A binder to this site on the GntR family transcriptional regulator from Mageeibacillus indolicus faces a mixed chemical problem. It must cover aliphatic side chains on helices and neighbouring loops while accommodating the carboxylates, amides and exposed backbone among them, which are costly to strip of water without a new partner. The binder here is a nanobody. All complexes are computed models, and the outcomes drawn from them are predictions rather than measurements.

Target sequence: MFAIDFRSREPIYMQIKQQIIKLILTGVLKEDEQLPTVRQVSLDLNVNPNTVQKAYQQLDEAGFIYSLTGKGSFIAPLKNKNEVIERKITQELSKGVSQALTYDYTPKKIHEKTDECIDDWKNRNA

Starting nanobody: QVKLEESGGGSVQTGGSLRLTCAASGRTDIIYLMGWFRQAPGKEREFVSGITWRRGRTGYADSVKGRFTISRDNAKNTVDLQMNSLKPEDTAIYYCAAGTVFWLATRPEFYDYWGQGTQVTVSS

Predicted starting complex, target first:
């Protein structure tokens, strides 16, 4: 889930980061495109500016965005985009597979559940 | 899954008014941005108006400022577009759109869910 959820135990700044990363990796936010300002996001989402600033700072430190003094924050060129996506997907699948194996799912059952998840996604996005 | 249904379209004369309503259903808890786009024949879909879900901050295309008003009802999960002083150039199919993006974005790529559209025709 990449939508902001104020009921989640995940900190809001982390959720802001994850949505922006998703938009970058899916190509909706393009290289050199300007992000909304910290103030704009703070007002629109109704959260403390420091929360937004923390998310932007961490995105900058991770190389997803860059800042130009007096002009704002911009989407950085992302080398190895496919590698970043692959790593993220592997990490998420690994979590699910580990839990399934802990509850004694067989590899066959894991594959069947994965196929069901794929079908469910297709039905929601048809 | 979010579904959007538009209503209120129709035909009016220049200077007339129409009110469009968009009803959202399904996973509406993930919606932070709603907006209206329009597409005239032979033209690209263009932003008309948008509203952020938490703060209710509104935005308008320059061509409709002062004539159109967007409003929301979070309890009913609806968004309305009041269109006054309509002109023939407002003739288009109007689409309701919703997104999980949490700022007021105007490009269609930021909107994840779309209605079927409702025709608005403004005659001379």
């Amino acid at each position: 889930m990449f939508a902001i959820d104020f009921r989640s135990r995940e900190p809001i700044y982390m959720q802001i980061k994850q949505q922006i990363i998703k938009l970058i990796l899916t190509g909706v936010l393009k290289e050199d495109e300007q992000l909304p300002t910290v103030r704009q996001v703070s007002l629109d989402l109704n959260v403390n500016p420091n929360t937004v600033q923390k998310a932007y700072q961490q995105l900058d430190e991770a190389g997803f965005i860059y800042s130009l003094t007096g002009k704002g924050s911009f989407i950085a060129p992302l080398k190895n985009k496919n590698e970043v996506i692959e790593r993220k997907i592997t990490q998420e699948l690994s979590k699910g597979v580990s839990q399934a194996l802990t509850y004694d799912y067989t590899p066959k059952k894991i594959h069947e559940k994965t196929d069901e998840c794929i079908d469910d996604w297709k039905n929601r996005n048809a | 899954q979010v579904k959007l249904e538009e209503s209120g379209g129709g035909s009016v004369q220049t200077g007339g008014s129409l009110r469009l309503t968009c009803a959202a259903s399904g996973r509406t808890d993930i919606i932070y941005l709603m907006g209206w786009f329009r597409q005239a024949p032979g033209k690209e879909r263009e932003f008309v108006s948008g509203i952020t879900w938490r703060r209710g901050r509104t935005g308008y295309a320059d061509s409709v400022k002062g004539r159109f008003t967007i409003s929301r009802d979070n309890a009913k999960n609806t968004v309305d577009l009041q269109m006054n002083s309509l002109k023939p150039e407002d003739t288009a199919i109007y689409y309701c759109a919703a997104g999980t993006v949490f700022w007021l974005a105007t490009r269609p790529e930021f909107y994840d869910y779309w209605g079927q559209g409702t025709q608005v025709t403004v005659s001379s």

Numbering runs sequentially along each chain rather than following an antibody scheme, and residues belong to the nanobody unless marked as the target's. Each variant is compared with the parent, the best design so far, and its substitutions are discarded unless it becomes the new parent.

Y32N/T52V/R55G is predicted to be beneficial and becomes the parent. In CDR1, Tyr32 lies against target Ile4, Phe6 and Leu45 and hydrogen bonds to the target Ile4 backbone, whereas Asn32 has no steady partner. In CDR2, Val52 rests on target Asp44 as threonine does, and Gly55 exchanges arginine's packing on target Leu43 and Asp44 for a backbone-to-backbone hydrogen bond with that aspartate. Phe102 also gains a backbone hydrogen bond to target Gln19. Glycine may let CDR2 approach more closely, although no one substitution can be credited.

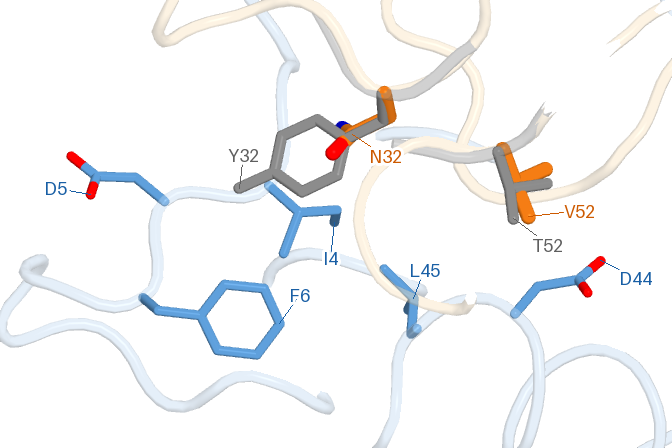
Y32N and T52V near target Ile4, Phe6, Asp44 and Leu45, with old side chains gray, new ones orange and target residues blue. Only one of the repeated predictions is pictured each time, with dashes for its possible hydrogen bonds; the description keeps to bonds found in a majority of the models.

G55A/F110I is predicted to be strongly deleterious. Ala55 touches target Asp44 but lacks glycine's backbone hydrogen bond, and the bond from Leu104 to the same residue also disappears. In CDR3, Phe110 covers target Leu23, Val28 and Leu29, while Ile110 only grazes target Val28. Lost backbone pairing, reduced nonpolar coverage or both could be responsible.

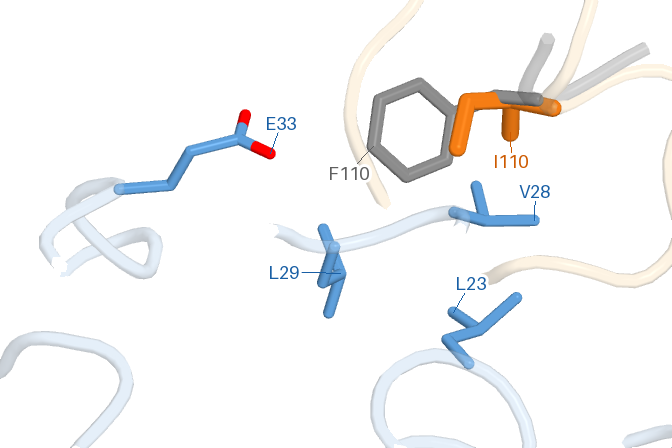
F110I beside target Leu23, Val28, Leu29 and Glu33.

For R54I/L104F the predicted effect is beneficial, and both substitutions pass into the new parent. Arg54 of CDR2 contacts target Phe6 and Leu45 and hydrogen bonds to the latter's backbone; Ile54 instead nestles among target Phe2, Ala3, Leu45 and Asn46. In CDR3, Phe104 keeps leucine's backbone hydrogen bond to target Asp44. Thr28 and Ile31 now reach target Met1 and Asp29 pairs with the backbone of target Phe2, although some packing on target Ala3 and Ile20 is lost elsewhere. A compact hydrophobe at position 54 plausibly helps the target's N-terminus settle against the nanobody, but its effect is not separated from that of Phe104.

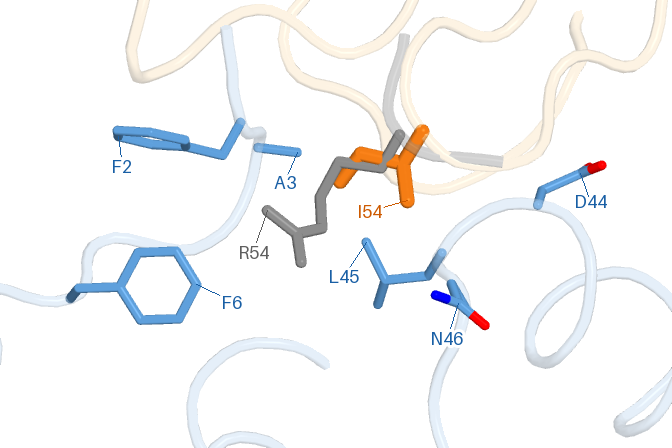
R54I among target Phe2, Ala3, Phe6, Leu45 and Asn46.

D29P/R57I/F104L is predicted to be highly deleterious. The variant has no reliable modelled placement, so only the parent's contacts can be read. There, Asp29 in CDR1 and Arg57 in CDR2 form salt bridges with target Arg7 and Asp44, respectively. The substitutions remove these charges, and proline may also disturb backbone pairing with target Phe2. The part played by restoring Leu104 is unknown.

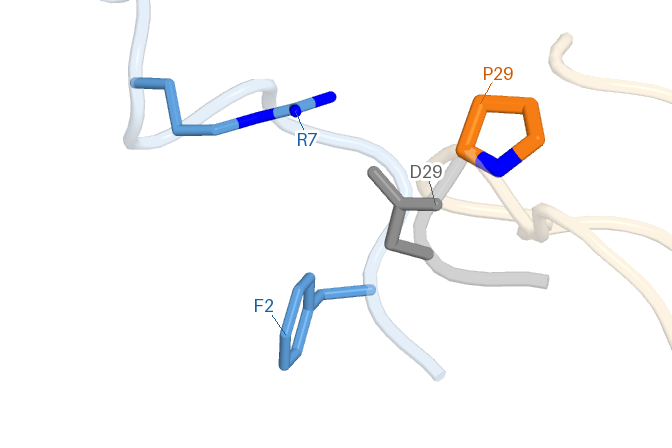
D29P near target Phe2 and Arg7, with the variant superimposed on the parent's pose.

With V52N/W103F, the prediction is strongly deleterious. Trp103 of CDR3 spans target Ile20, Leu23, Pro36, Val41 and Asp44, of which the smaller phenylalanine retains only Leu23 and Pro36. Phe102 picks up target Ile20 and Val41, apparently without compensating. Asn52 still meets target Asp44, though a polar amide may be costlier to bury than valine.

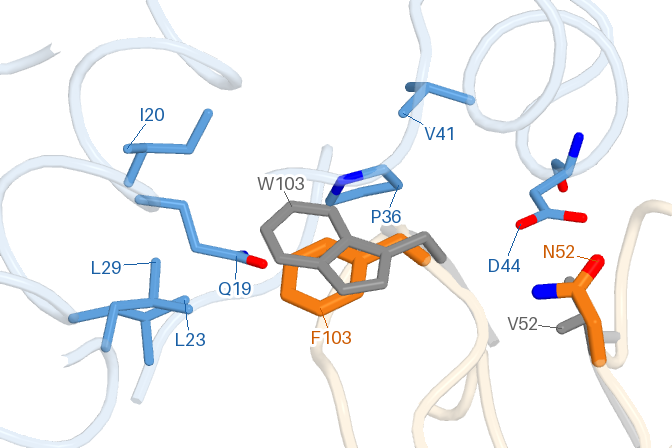
W103F and V52N with target Ile20, Leu23, Pro36, Val41 and Asp44.

V52T/I54G/W103F is also predicted to be strongly deleterious. Phe103 shows the same reduced footprint, Thr52 and Gly54 only brush target Asp44, and the packing of Ile54 is gone. CDR1 also loses contacts with target Met1 and Phe2. Removing nonpolar bulk from two loops probably leaves the interface underfilled.

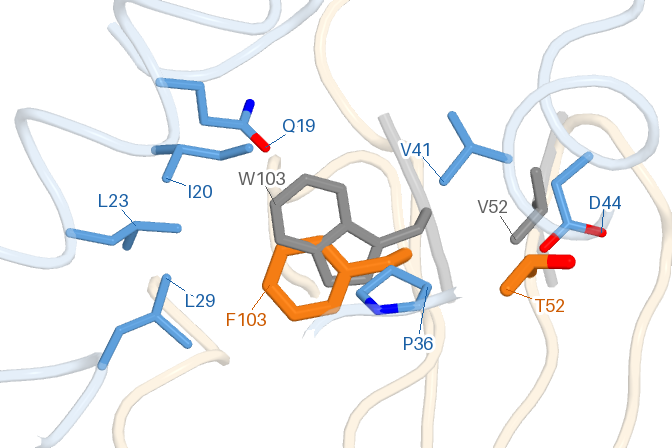
W103F and V52T with target Ile20, Leu23, Pro36, Val41 and Asp44.

I31L/F102R/E109Q has a severely deleterious predicted effect, and no dependable binding geometry emerges. In the parent, Phe102 of CDR3 occupies a largely nonpolar pocket formed by target Ala3, Ile4, Gln15, Ile16, Gln19 and Leu45. Burying a charged arginine there is a likely penalty. The milder substitutions may contribute, since Ile31 touches target Met1 and Glu109 touches target Val28.

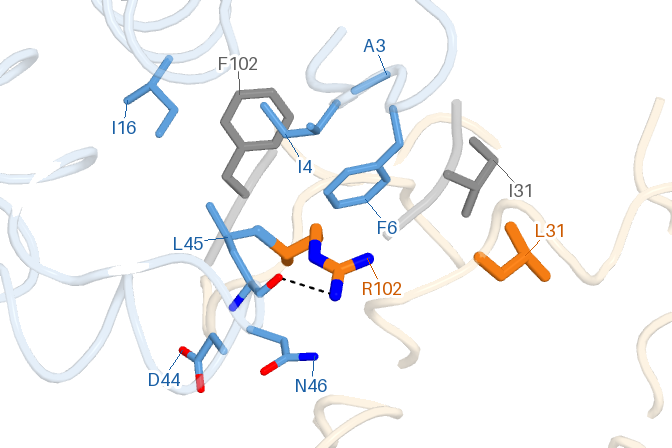
F102R and I31L with target Ala3, Ile4, Phe6, Ile16 and Leu45.

I31M/T100N/F102T is predicted to be strongly deleterious and cannot be placed on the target with confidence. Threonine is small and polar, so it would probably fill the Phe102 pocket poorly. Whether Met31 preserves packing on target Met1, or Asn100 the backbone hydrogen bond from Thr100 to target Gln19, is unresolved.

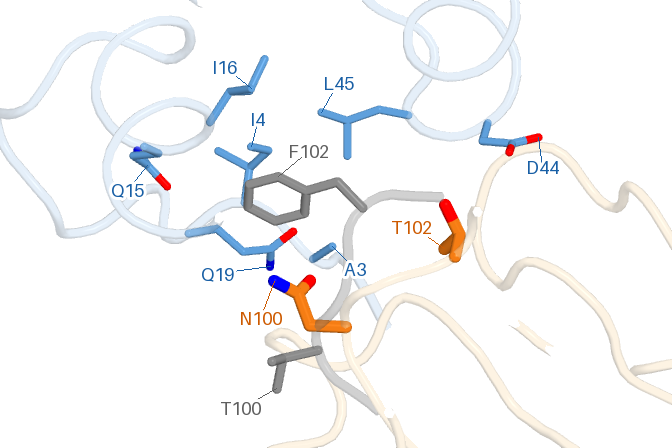
F102T and T100N near target Ile4, Gln15, Ile16, Gln19 and Leu45, overlaid on the parent's pose.

For D29N/F102V/R107K, the computed outcome is highly deleterious. Val102 keeps the backbone hydrogen bond to target Gln19 but no longer reaches target Ala3, Gln15 or Ile16. Neutral Asn29 loses aspartate's links to target Phe2 and Arg7. In CDR3, Lys107 maintains the salt bridge to target Glu33 without arginine's hydrogen bond to the target Val28 backbone. Each substitution thus gives up something specific, and the losses may add together.

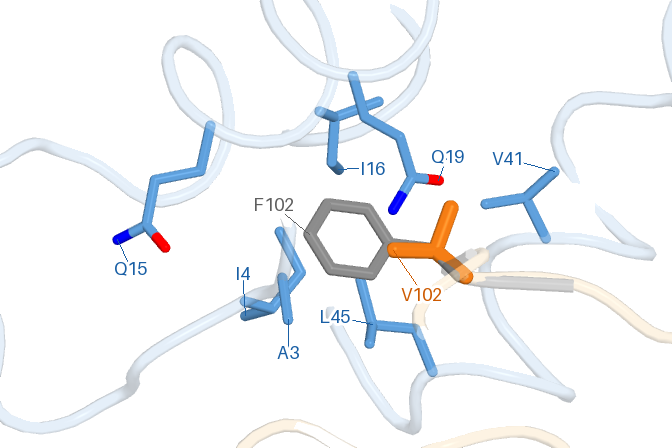
F102V among target Ala3, Ile4, Gln15, Ile16, Gln19 and Leu45.

I30Y/I54E is predicted to be deleterious. In CDR1, Tyr30 lies against target Met1, Ala3 and Asp5, where isoleucine only skims target Phe2 and Ala3. Glu54, however, retains only target Leu45, and the backbone bond between Asp29 and target Phe2 is lost. A carboxylate seems ill suited to the mostly nonpolar surroundings of position 54, and the added tyrosine packing does not rescue the variant.

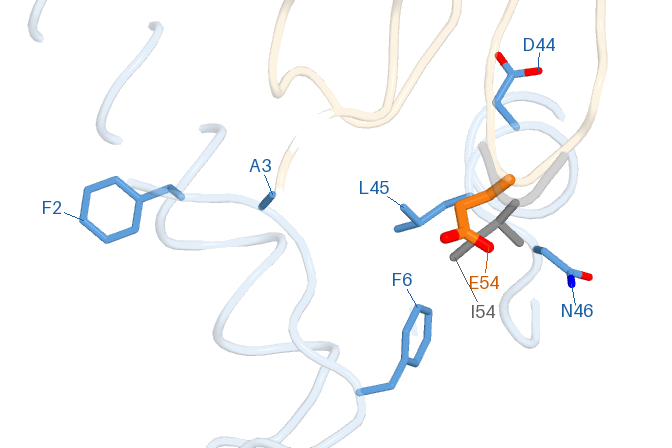
I54E among target Phe2, Ala3, Leu45 and Asn46.

D29E/R57Y/F102I is expected to be strongly deleterious, and its modelled position is too uncertain to supply contacts. Tyrosine cannot reproduce the salt bridge from Arg57 to target Asp44, glutamate lengthens the side chain facing target Arg7, and isoleucine replaces the ring in the pocket with a branched shape. Any of these could matter.

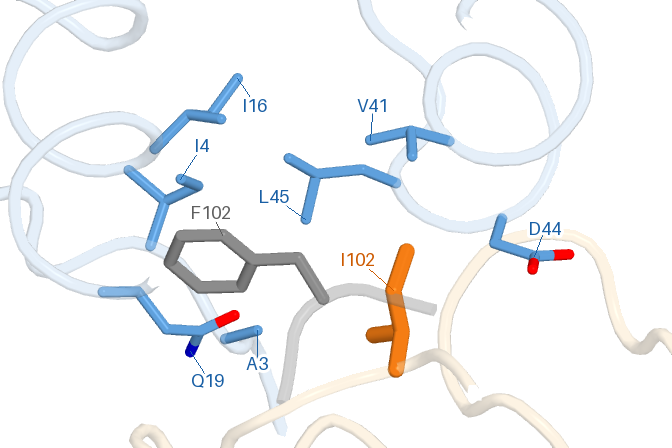
F102I near target Ile4, Ile16, Gln19 and Leu45, with the variant laid over the parent's pose.

I30Q/R57N/F102L carries a large predicted deleterious effect. Leu102 preserves much of phenylalanine's packing but loses target Gln15 and the backbone hydrogen bond to target Gln19. Asn57 offers target Asp44 a neutral hydrogen bond in place of a salt bridge, while Gln30 stays as peripheral as isoleucine. Asp29 also parts from target Arg7. Approximate replacements for the ring and the charge appear insufficient, at least in combination.

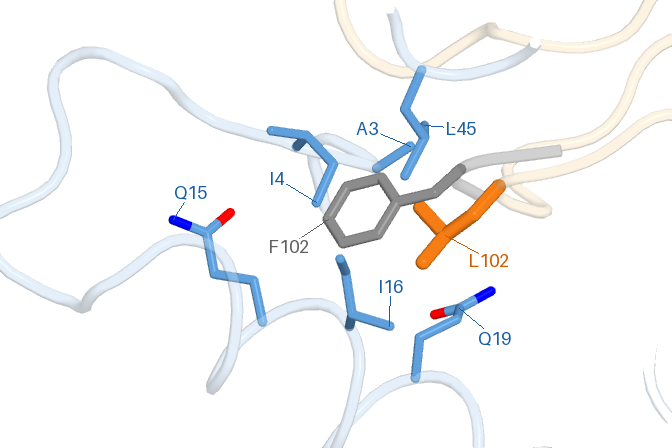
F102L among target Ala3, Ile4, Gln15, Ile16, Gln19 and Leu45.

F102W/E109Y is predicted to be severely deleterious, with no trustworthy arrangement of the complex. The indole may be too bulky to sit as Phe102 does, although the exchange of glutamate for tyrosine beside target Val28 confounds that reading.

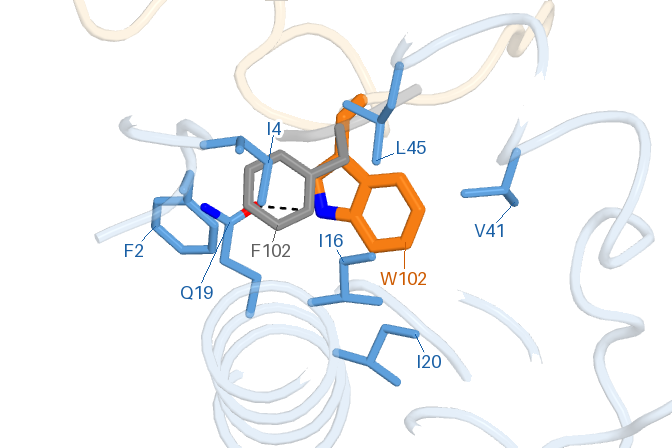
F102W with target Ile4, Ile16, Gln19, Ile20, Val41 and Leu45.

For R57N/V101A, the prediction is again strongly deleterious and the placement unreliable. In the parent, Val101 of CDR3 makes only glancing contact with target Gln19 and Leu23, so loss of the Arg57 salt bridge to target Asp44 is the more visible explanation. Valine could nevertheless help to shape its loop.

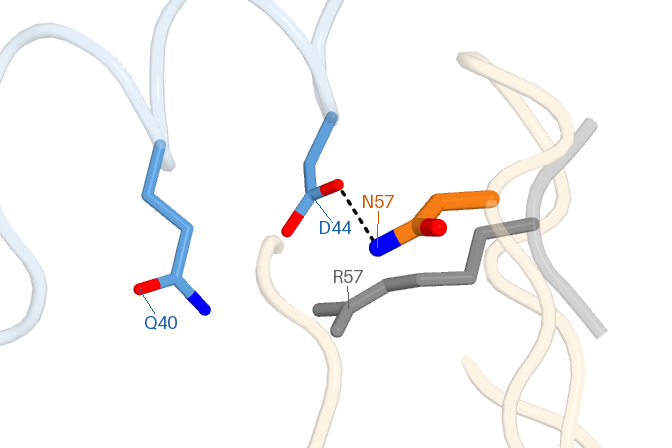
R57N beside target Gln40 and Asp44.

V52T/V101L is predicted to be highly deleterious. Thr52 still rests on target Asp44, and Leu101, like valine, scarcely reaches target Gln19 and Leu23. The salt bridge from Asp29 to target Arg7 is lost elsewhere, but the local contacts do not explain so large an effect.

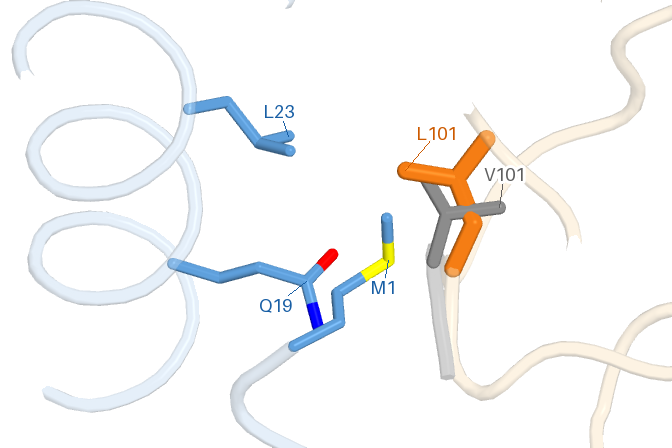
V101L near target Met1, Gln19 and Leu23.

D29F/V101M gives a strongly deleterious prediction. Met101 makes fuller contact with target Leu23 than valine does, but Phe29 finds no stable partner in place of target Phe2 and Arg7. Neighbouring CDR1 residues also release target Met1 and Ala3, which suggests that Asp29 helps hold this loop against the target's N-terminus.

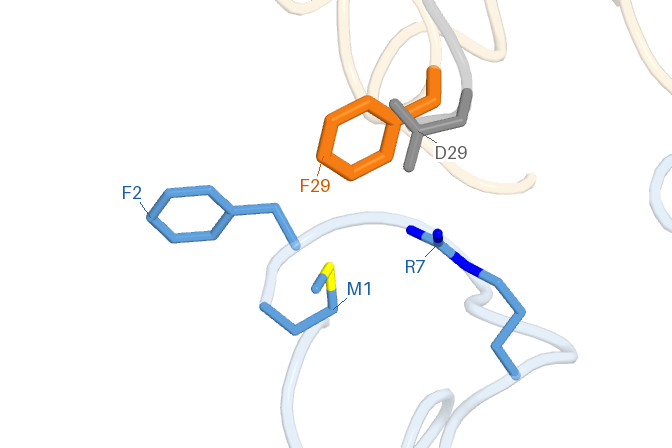
D29F near target Met1, Phe2 and Arg7.

F102W/E109M is predicted to be strongly deleterious. Trp102 contacts the same pocket residues as phenylalanine but lacks the backbone hydrogen bond to target Gln19, while Met109 touches target Val28 as glutamate does. Contacts from Thr28 to target Met1 and from Asp29 to target Arg7 also lapse. The larger ring may fit only by displacing the surrounding backbone.

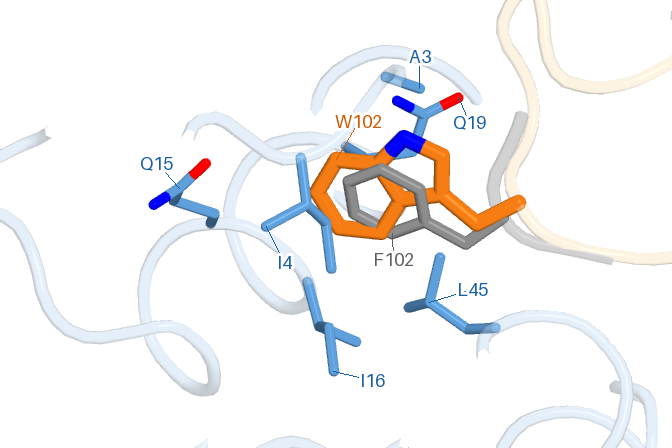
F102W among target Ala3, Ile4, Gln15, Ile16, Gln19 and Leu45.

With F102I/F110S, the predicted effect is severely deleterious and the binding mode remains undefined. The variant removes the ring that fills the pocket beside target Ile16 and the ring that covers target Val28 and Leu29, presumably leaving CDR3 with too little hydrophobic surface.

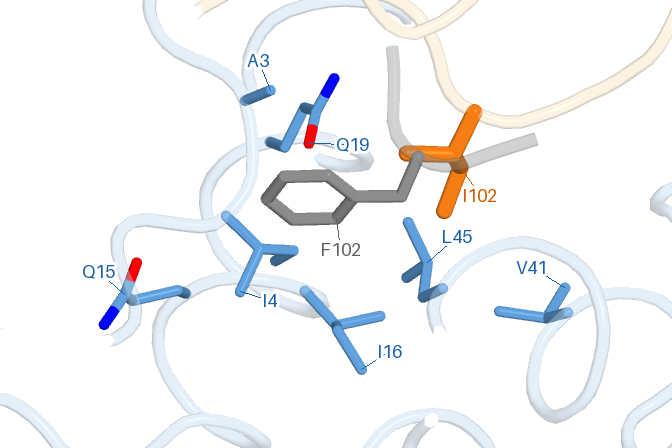
F102I among target Ala3, Ile4, Gln15, Ile16, Gln19, Val41 and Leu45.

The best design overall carries Y32N/T52V/R54I/R55G/L104F. Together these substitutions are predicted to be strongly beneficial relative to the starting nanobody, and the interface is modelled with confidence.

Final nanobody: QVKLEESGGGSVQTGGSLRLTCAASGRTDIINLMGWFRQAPGKEREFVSGIVWIGGRTGYADSVKGRFTISRDNAKNTVDLQMNSLKPEDTAIYYCAAGTVFWFATRPEFYDYWGQGTQVTVSS

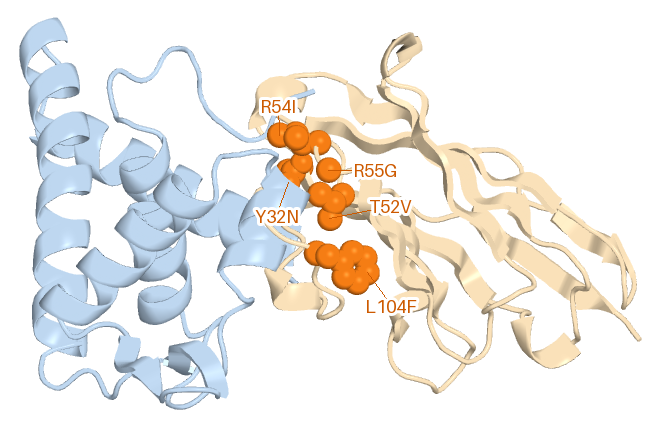
The whole final complex, with the target pale blue, the nanobody pale orange and side chains that differ from the start shown as orange spheres.

The predictions favor an aromatic CDR3 on the target's nonpolar surface: Phe102 in the pocket lined by target Ile4, Ile16 and Leu45, Trp103 across target Ile20, Leu23, Pro36 and Val41, and Phe110 over target Val28 and Leu29. In CDR2 they favor compact hydrophobes at positions 52 and 54, with glycine at 55 pairing with the backbone of target Asp44. Complementary charges surround this core, with Asp29 facing target Arg7, Arg57 facing target Asp44 and Arg107 facing target Glu33, while the CDR3 backbone hydrogen bonds to target Gln19 and Asp44.

Because every variant combines substitutions, these preferences are inferences. The most consistent concerns position 102, where variants with smaller, larger, polar or charged replacements all fare much worse. The predictions also argue against shrinking Trp103 or Phe110, placing a charge or glycine at position 54, making position 52 polar, and trading salt bridges or backbone hydrogen bonds for extra packing at the edge of the site.